Substitutions in an antibody Fv against a DUF2493 domain-containing protein

The target was a DUF2493 domain-containing protein from Prevotellaceae: MYIAIVGSRNAGNINLAQELEKRINIMEGDAIVSGGARGIDTLAASYAKERNLKLIELRPDYAKYGRGATFIRNRAIVEAADMVVAFWDGESRGTKYSIDYANKIGRTTLIVSI

The starting Fv, with VH and VL each numbered sequentially, was: VH: EVQLVESGGGLVQPKGSLKLSCAASGFTFIAPRMNWVRQAPGKGLEWVARILGFGSNVVTYYADSVKDRFTISRDDSQSMLYLQMNNLKTEDTAMYYCVRGPFGYWGQGTSVTVSS VL: DIQMTQSPASLSASVGETVTITCRASGNINNRLAWFQQKQGKSPQLLVYNANNLADGVPSRFSGSGSGTQYSLKINSLQPEDFGSYYCQHSNAFSTTFGGGTKLEIK

Predicted complex (target, then binder):
């Protein structure tokens, strides 16, 4: 299963592994999809490494897309996924967009308040 | 409306080559992963290949039965998916479907016949 | 790699009957399983994903269930349009595997 992990660049003191595993039974052969940014994305990358899971990092292509690069990348993360887990503070507009888009295209979406 | 239209099928001799195409429309093509799935006449479904979307390093996966003979590729500027099939065998005879991941949208298929 | 064993290979039933098709994985797949319907001469269509979630537009007479290594598709009150072939599918990040299929025929 392709599991996208999205969230803010400011992760706070969240224990990502604990929050994720109490909601999802992660298995060998799953992949983590992430944006490669700081914060939640860094924790997702660390999680994939510690659990020996495939990590798929989709970084913005500013040379090709300019100011829209982050927006295009965020949609691609959701499209790549079977399930989206959003670590959301209730304020981040980028994370809100990812939640809304995931629901629009019928991806299973879990929201973890932070 | 999501549409996937395969083309390029036909009759080919063993050890020959053929390139299949899939024209995609109705969605942002660069984002989703794409697959080829085949079905031999009167047989079940067999997954062939997957290509992931978006990014500078395109990731691909293949079924063991086609590895090193088939190459999946995509042209995001033209919204096209491809399957290059080399060193074809009679067991490659099938209907080939273009499929958007997760497997919710299928094309109508293009038929490939490999016979001597 | 995970192998998918689907049964029965064929099934005859009448309109209005309830049928069950089963799929067994060679190892725990933890609901990473889908069901597809294929009518003769047509492309497959997704019925169920994640073992028990109906895809959009699928009638509620279809239901998926199961866990671990054993999964089922149940079709209540068969309709004429339900006859065809059915496939289970397991996917992970690296590959996809289909069951051998079940041909559902009118009695």

All structures, and every rise or fall in binding, were computed predictions that no experiment checked.

Step 1. VH R33Y was paired with VH G101S. R33, in CDR-H1, lay against target Y2, hydrogen-bonded to the backbone of target A80 and formed a salt bridge with target D82, while G101, in CDR-H3, had no lasting contact. The pair came out far behind the starting design in the prediction, and the start remained the incumbent. The variant could not be placed reliably on the target. Tyrosine cannot supply arginine's positive charge, so the missing salt bridge was a plausible cause, although the serine may have contributed.

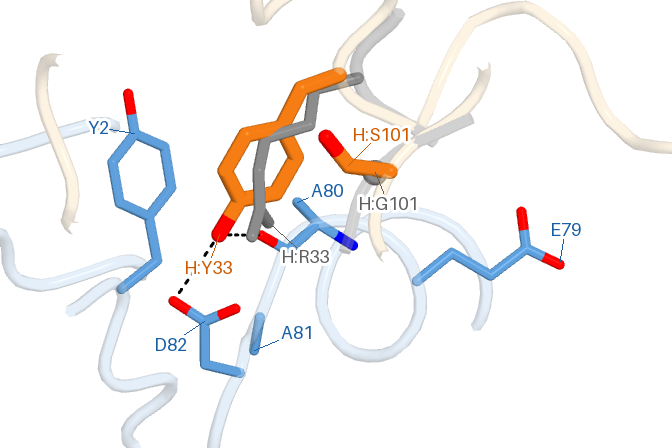
VH R33Y and VH G101S are shown with target Y2, E79, A80 and D82, with old side chains in gray, new ones in orange and target residues in blue. Here and below, any dashes link polar atoms that lie close in one sampled model; some don't hold up in repeat predictions, and the text doesn't count them.

Step 2. VH F54S replaced a CDR-H2 phenylalanine that rested on target L58, R73 and A76. Computed binding went down steeply, and the substitution was dropped. No dependable binding geometry emerged. Leucine, alanine and the hydrocarbon stem of an arginine make a good seat for an aromatic ring, and serine was probably too small and polar to cover it.

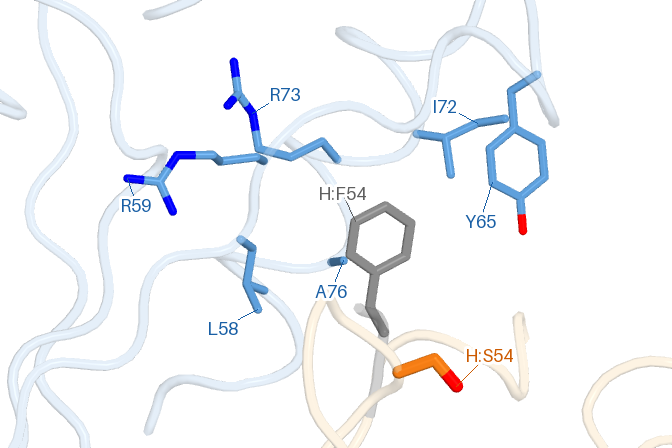
VH F54S is laid onto the earlier design's pose beside target L58, R73 and A76.

Step 3. VL A93D altered CDR-L3, where the alanine touched target Y2 and used its backbone to hydrogen-bond with Y2 and with the backbone of target G29. The substitution was predicted to be severely damaging, so alanine stayed. The Fv's position became uncertain. Backbone hydrogen bonds hold two chains close together, which likely left little room for a larger side chain, particularly an acid near target D30.

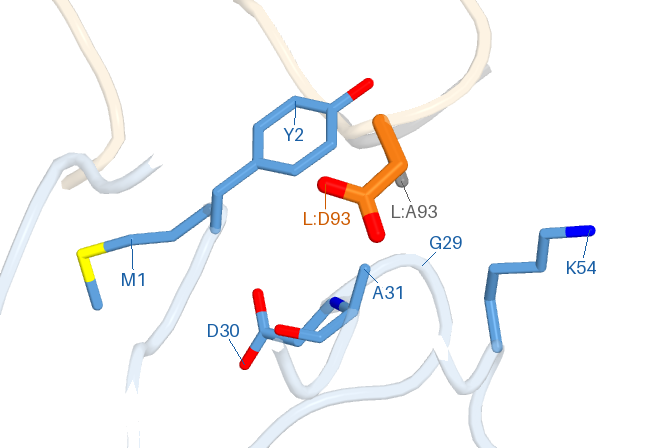
VL A93D is overlaid on the earlier design's pose among target Y2, G29, D30 and A31.

Step 4. VH R33E came with VL I29E. The arginine had engaged target Y2, A80 and D82, whereas the CDR-L1 isoleucine only grazed target M27. The modelled interface deteriorated sharply, and neither substitution was kept. There was no trustworthy complex to inspect, but a glutamate facing target D82 would be expected to turn attraction into repulsion. The other glutamate might also have unsettled its own loop.

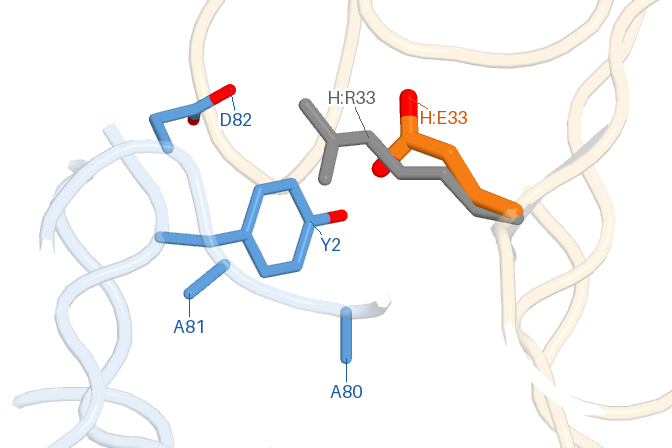
VH R33E is placed on the earlier design's pose next to target Y2, A80 and D82.

Step 5. VH P32R and VL F94W were made together. The CDR-H1 proline brushed target E79, and the CDR-L3 phenylalanine leaned on target G29 and K54. In the prediction this variant fell far behind the incumbent and was discarded. The Fv settled in a different orientation, with VH R32 against the like-charged target R51 and VL W94 only skimming target K22 and R23. The bulkier side chains may not have fitted the original arrangement, though their effects could not be separated.

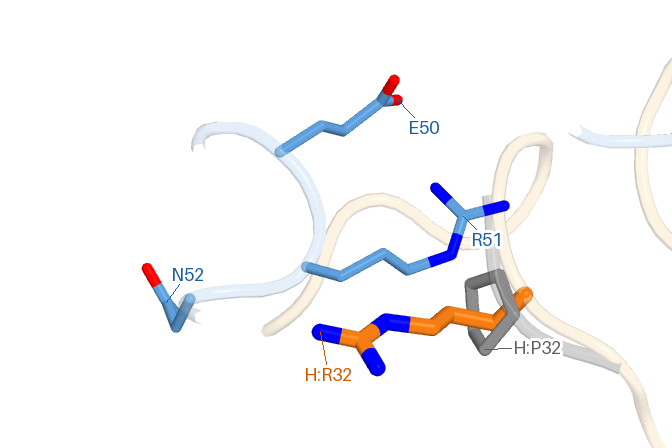
VH P32R appears near target E50, R51 and N52, with the old binder laid onto the new pose.

Step 6. VL Y49F removed the hydroxyl from a framework tyrosine in faint contact with target G106 and T108. Computed binding went down, though less drastically than in the preceding steps, and the tyrosine was retained. The phenylalanine kept only the light touch on T108. So small a difference in contacts did not readily explain the result.

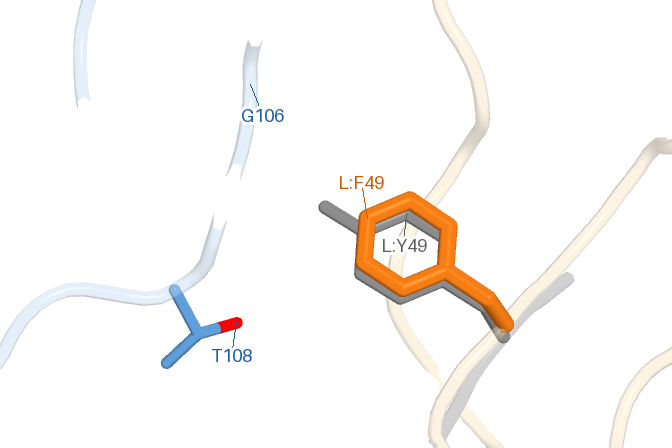
VL Y49F is shown beside target G106 and T108.

Step 7. VH R33H, on its own, exchanged the arginine that met target Y2, A80 and D82 for histidine. It was predicted to be highly damaging, and the incumbent stood. No well-defined complex was found. Histidine is shorter and mostly uncharged at neutral pH, so it probably could not replace the bridge to D82. With no accompanying substitution, this loss could be traced to VH position 33 itself.

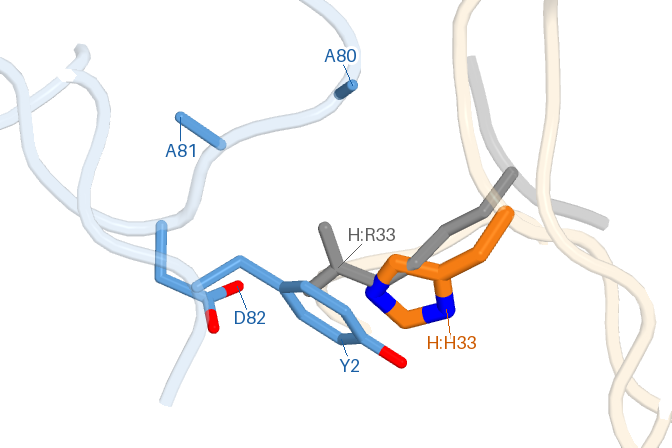
VH R33H is drawn with target Y2, A80, A81 and D82.

Step 8. VH R33K was combined with VL R32Y. The VH arginine was the partner of target Y2, A80 and D82. The VL arginine, in CDR-L1, lay along target M1 and M27, hydrogen-bonded to the backbone of target N25 and formed a salt bridge with target D30. The modelled interface deteriorated badly, and both arginines stayed. How the variant would sit was unclear. Lysine keeps the charge but lacks arginine's flat hydrogen-bonding head, and tyrosine gives up the charge altogether, so either could have been responsible.

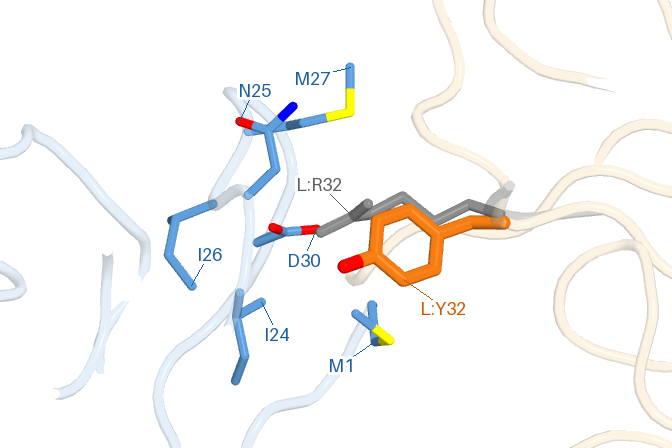
VL R32Y is laid onto the earlier design's pose with target M1, N25, M27 and D30.

Step 9. VH G101E and VL N30D each introduced an acid. The glycine had no regular partner, while the CDR-L1 asparagine touched target N25 and M27 and hydrogen-bonded to the N25 backbone. The pair was predicted to be tolerated, with essentially no change, and did not displace the incumbent. VH E101 still made no persistent contact, and VL D30 kept both neighbors and a hydrogen bond to N25. Neither charge formed a salt bridge with the target, which may be why nothing was gained.

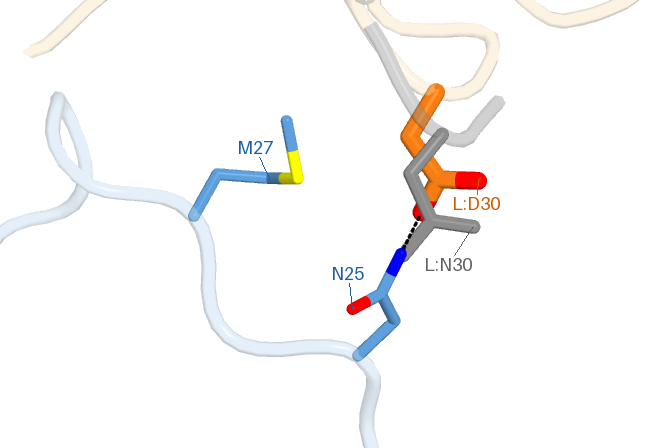
VL N30D is shown against target N25 and M27.

Step 10. VL N50L accompanied VL F94D. The CDR-L2 asparagine only just reached target M1 and T108, and the phenylalanine sat against target G29 and K54. This variant came out ahead in the prediction and became the incumbent, carrying both substitutions forward. VL L50 made fuller contact with M1, VL D94 lay against K54 and formed a salt bridge with it, and elsewhere VH I30 picked up target Y65. A nonpolar side chain suits methionine and an acid suits lysine, so either match, or both, could have supplied the gain.

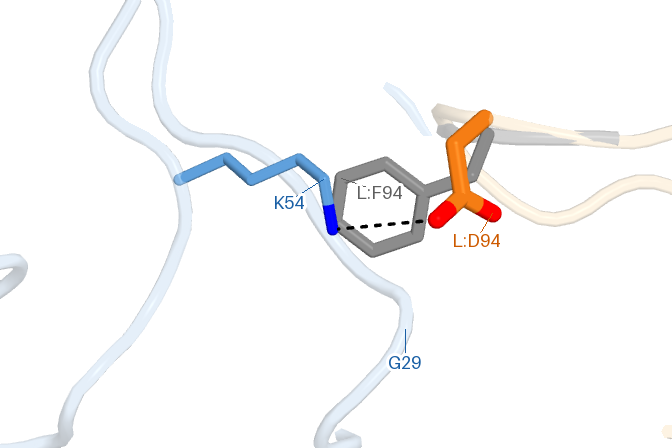
VL F94D is drawn beside target G29 and K54.

Step 11. VH R50Y and VL R32F swapped arginines for aromatic residues. VH R50, in CDR-H2, had only a glancing contact with target Y2, while VL R32 still held target M1, N25, M27 and D30. Computed binding dropped far below that of the new incumbent, and the pair was set aside. The prediction gave no convincing placement. Phenylalanine might suit the methionines, but it could offer neither the hydrogen bond to N25 nor the bridge to D30. The VH substitution may have added to the loss.

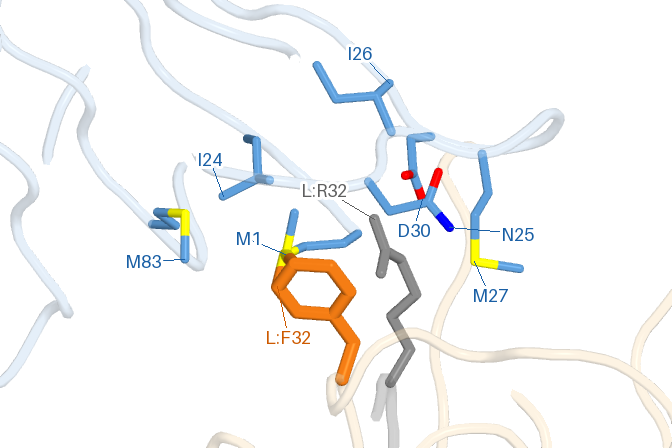
VL R32F appears among target M1, N25, M27 and D30.

Step 12. VL N30A and VL R32L both fell in CDR-L1. The asparagine rested against target N25 and M27, and the arginine combined nonpolar contact with target M1 and M27 with polar bonds to target N25 and D30. Together they were predicted to be very damaging, leaving the incumbent unchanged. The Fv shifted to another binding mode, in which VL L32 met target N15 and VL A30 had no consistent partner. Nonpolar side chains apparently could not hold this loop at its original site.

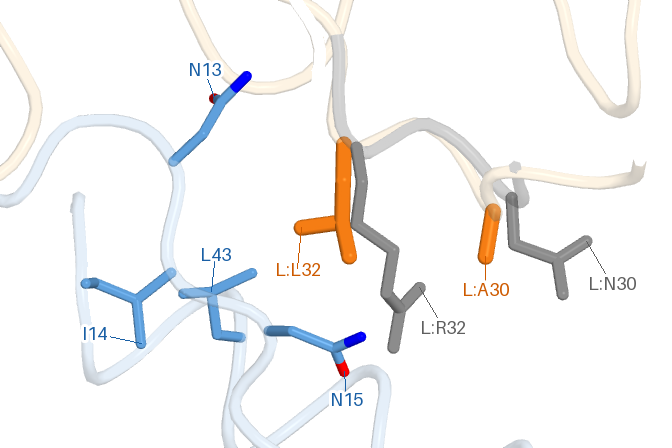
VL R32L and VL N30A are shown near target N13, I14, N15 and L43, with the old binder laid onto the new pose.

Step 13. VH P102Q was tried with VL A93V. The CDR-H3 proline lay against target R107, and the alanine nestled against target Y2 and A31 while its backbone bonded to target Y2 and G29. The modelled interface deteriorated greatly, and neither was adopted. Locally, things looked sound: VL V93 kept the alanine's contacts, and VH Q102 added hydrogen bonds to R107 and to the backbones of target E79 and A81. However, VL D94 lost target K54, salt bridge included, and VH I30 lost target Y65. One or both larger side chains may have nudged the Fv enough to break contacts elsewhere.

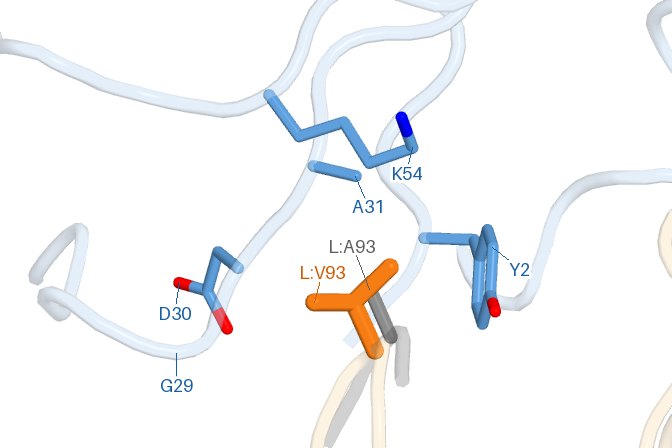
VL A93V is drawn with target Y2, G29, A31 and K54.

Step 14. VH F54Y was joined by VL N92D. In the incumbent, the phenylalanine covered target L58, I72, R73 and A76, and the CDR-L3 asparagine touched target G29. Computed binding went up, and the variant took over as the incumbent. VH Y54 kept L58, R73 and A76, traded I72 for target R59, and hydrogen-bonded to the R59 backbone. VL D92 still touched G29. Keeping the ring while adding a hydroxyl was the most visible explanation, but a contribution from the aspartate could not be excluded.

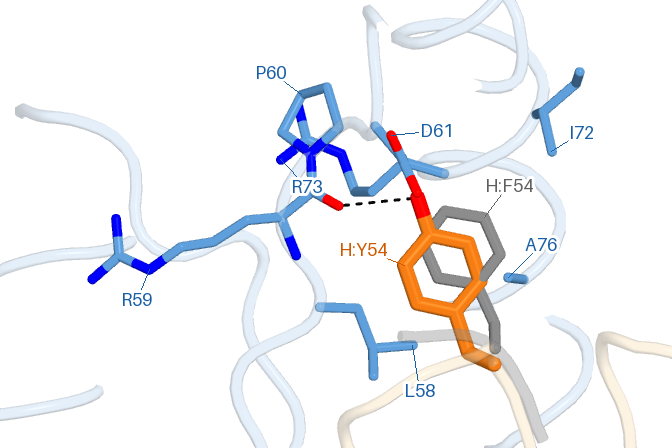
VH F54Y is shown among target L58, R59, I72, R73 and A76.

Step 15. VH L52V shortened a CDR-H2 side chain that sat against target Y2 and I56. The modelled interface improved, and the substitution was kept. Valine held the same partners, but its surroundings rearranged. VH P32 took over target A76 and E79 from VH A31, VH I30 gained target I72, and VH Y54 lost target L58. The smaller side chain possibly let CDR-H1 settle more favorably against the target's helix.

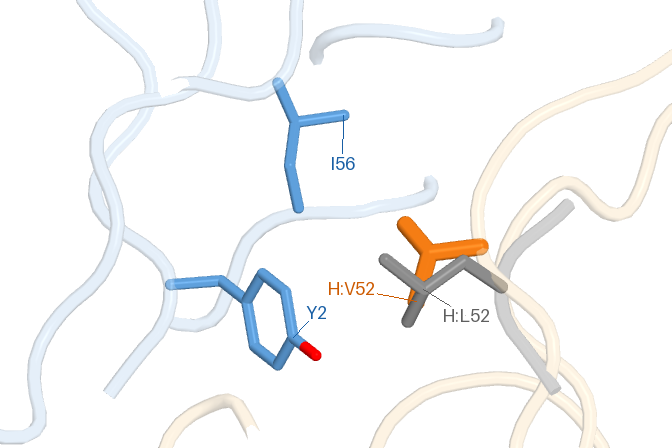
VH L52V appears beside target Y2 and I56.

The best design overall carried VH L52V and F54Y with VL N50L, N92D and F94D. It came out far ahead of the start in the prediction, with a confidently modelled interface. Its sequence was: VH: EVQLVESGGGLVQPKGSLKLSCAASGFTFIAPRMNWVRQAPGKGLEWVARIVGYGSNVVTYYADSVKDRFTISRDDSQSMLYLQMNNLKTEDTAMYYCVRGPFGYWGQGTSVTVSS VL: DIQMTQSPASLSASVGETVTITCRASGNINNRLAWFQQKQGKSPQLLVYLANNLADGVPSRFSGSGSGTQYSLKINSLQPEDFGSYYCQHSDADSTTFGGGTKLEIK

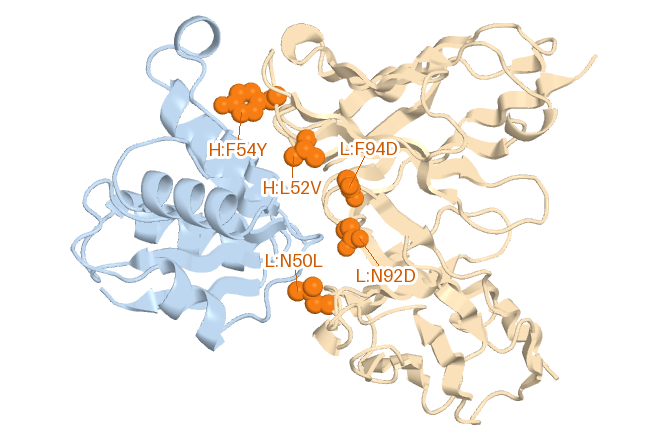
The whole final complex is shown with the target in pale blue, the binder in pale orange and the side chains that differ from the start as orange spheres.

Against this target, the predictions favored charges with a specific partner: arginine at VH 33 for target D82, arginine at VL 32 for target D30 and, on the evidence of a paired substitution, aspartate at VL 94 for target K54. Both arginines also supplied nonpolar contact and a hydrogen bond to the target's backbone. Every variant that replaced either fell far behind, although VL R32 was never changed alone. The final model also had VH R100 bridging to target E79 and VH R50 hydrogen-bonding to target Y2.

Around those charges, the predictions favored a close fit. That meant an aromatic ring at VH 54, where tyrosine could reach the backbone of target R59, and a compact valine at VH 52 against target Y2 and I56. A small alanine at VL 93 went with backbone hydrogen bonds to target Y2 and G29, and leucine at VL 50 appeared to suit target M1. The predictions argued against shrinking VH 54 to serine, putting an acid at VL 93, removing the hydroxyl of VL Y49, and the bulkier pairs that replaced VH P32 or P102. They also gave no reason to add charges that lacked a partner, or to accept new hydrogen bonds at the price of contacts elsewhere.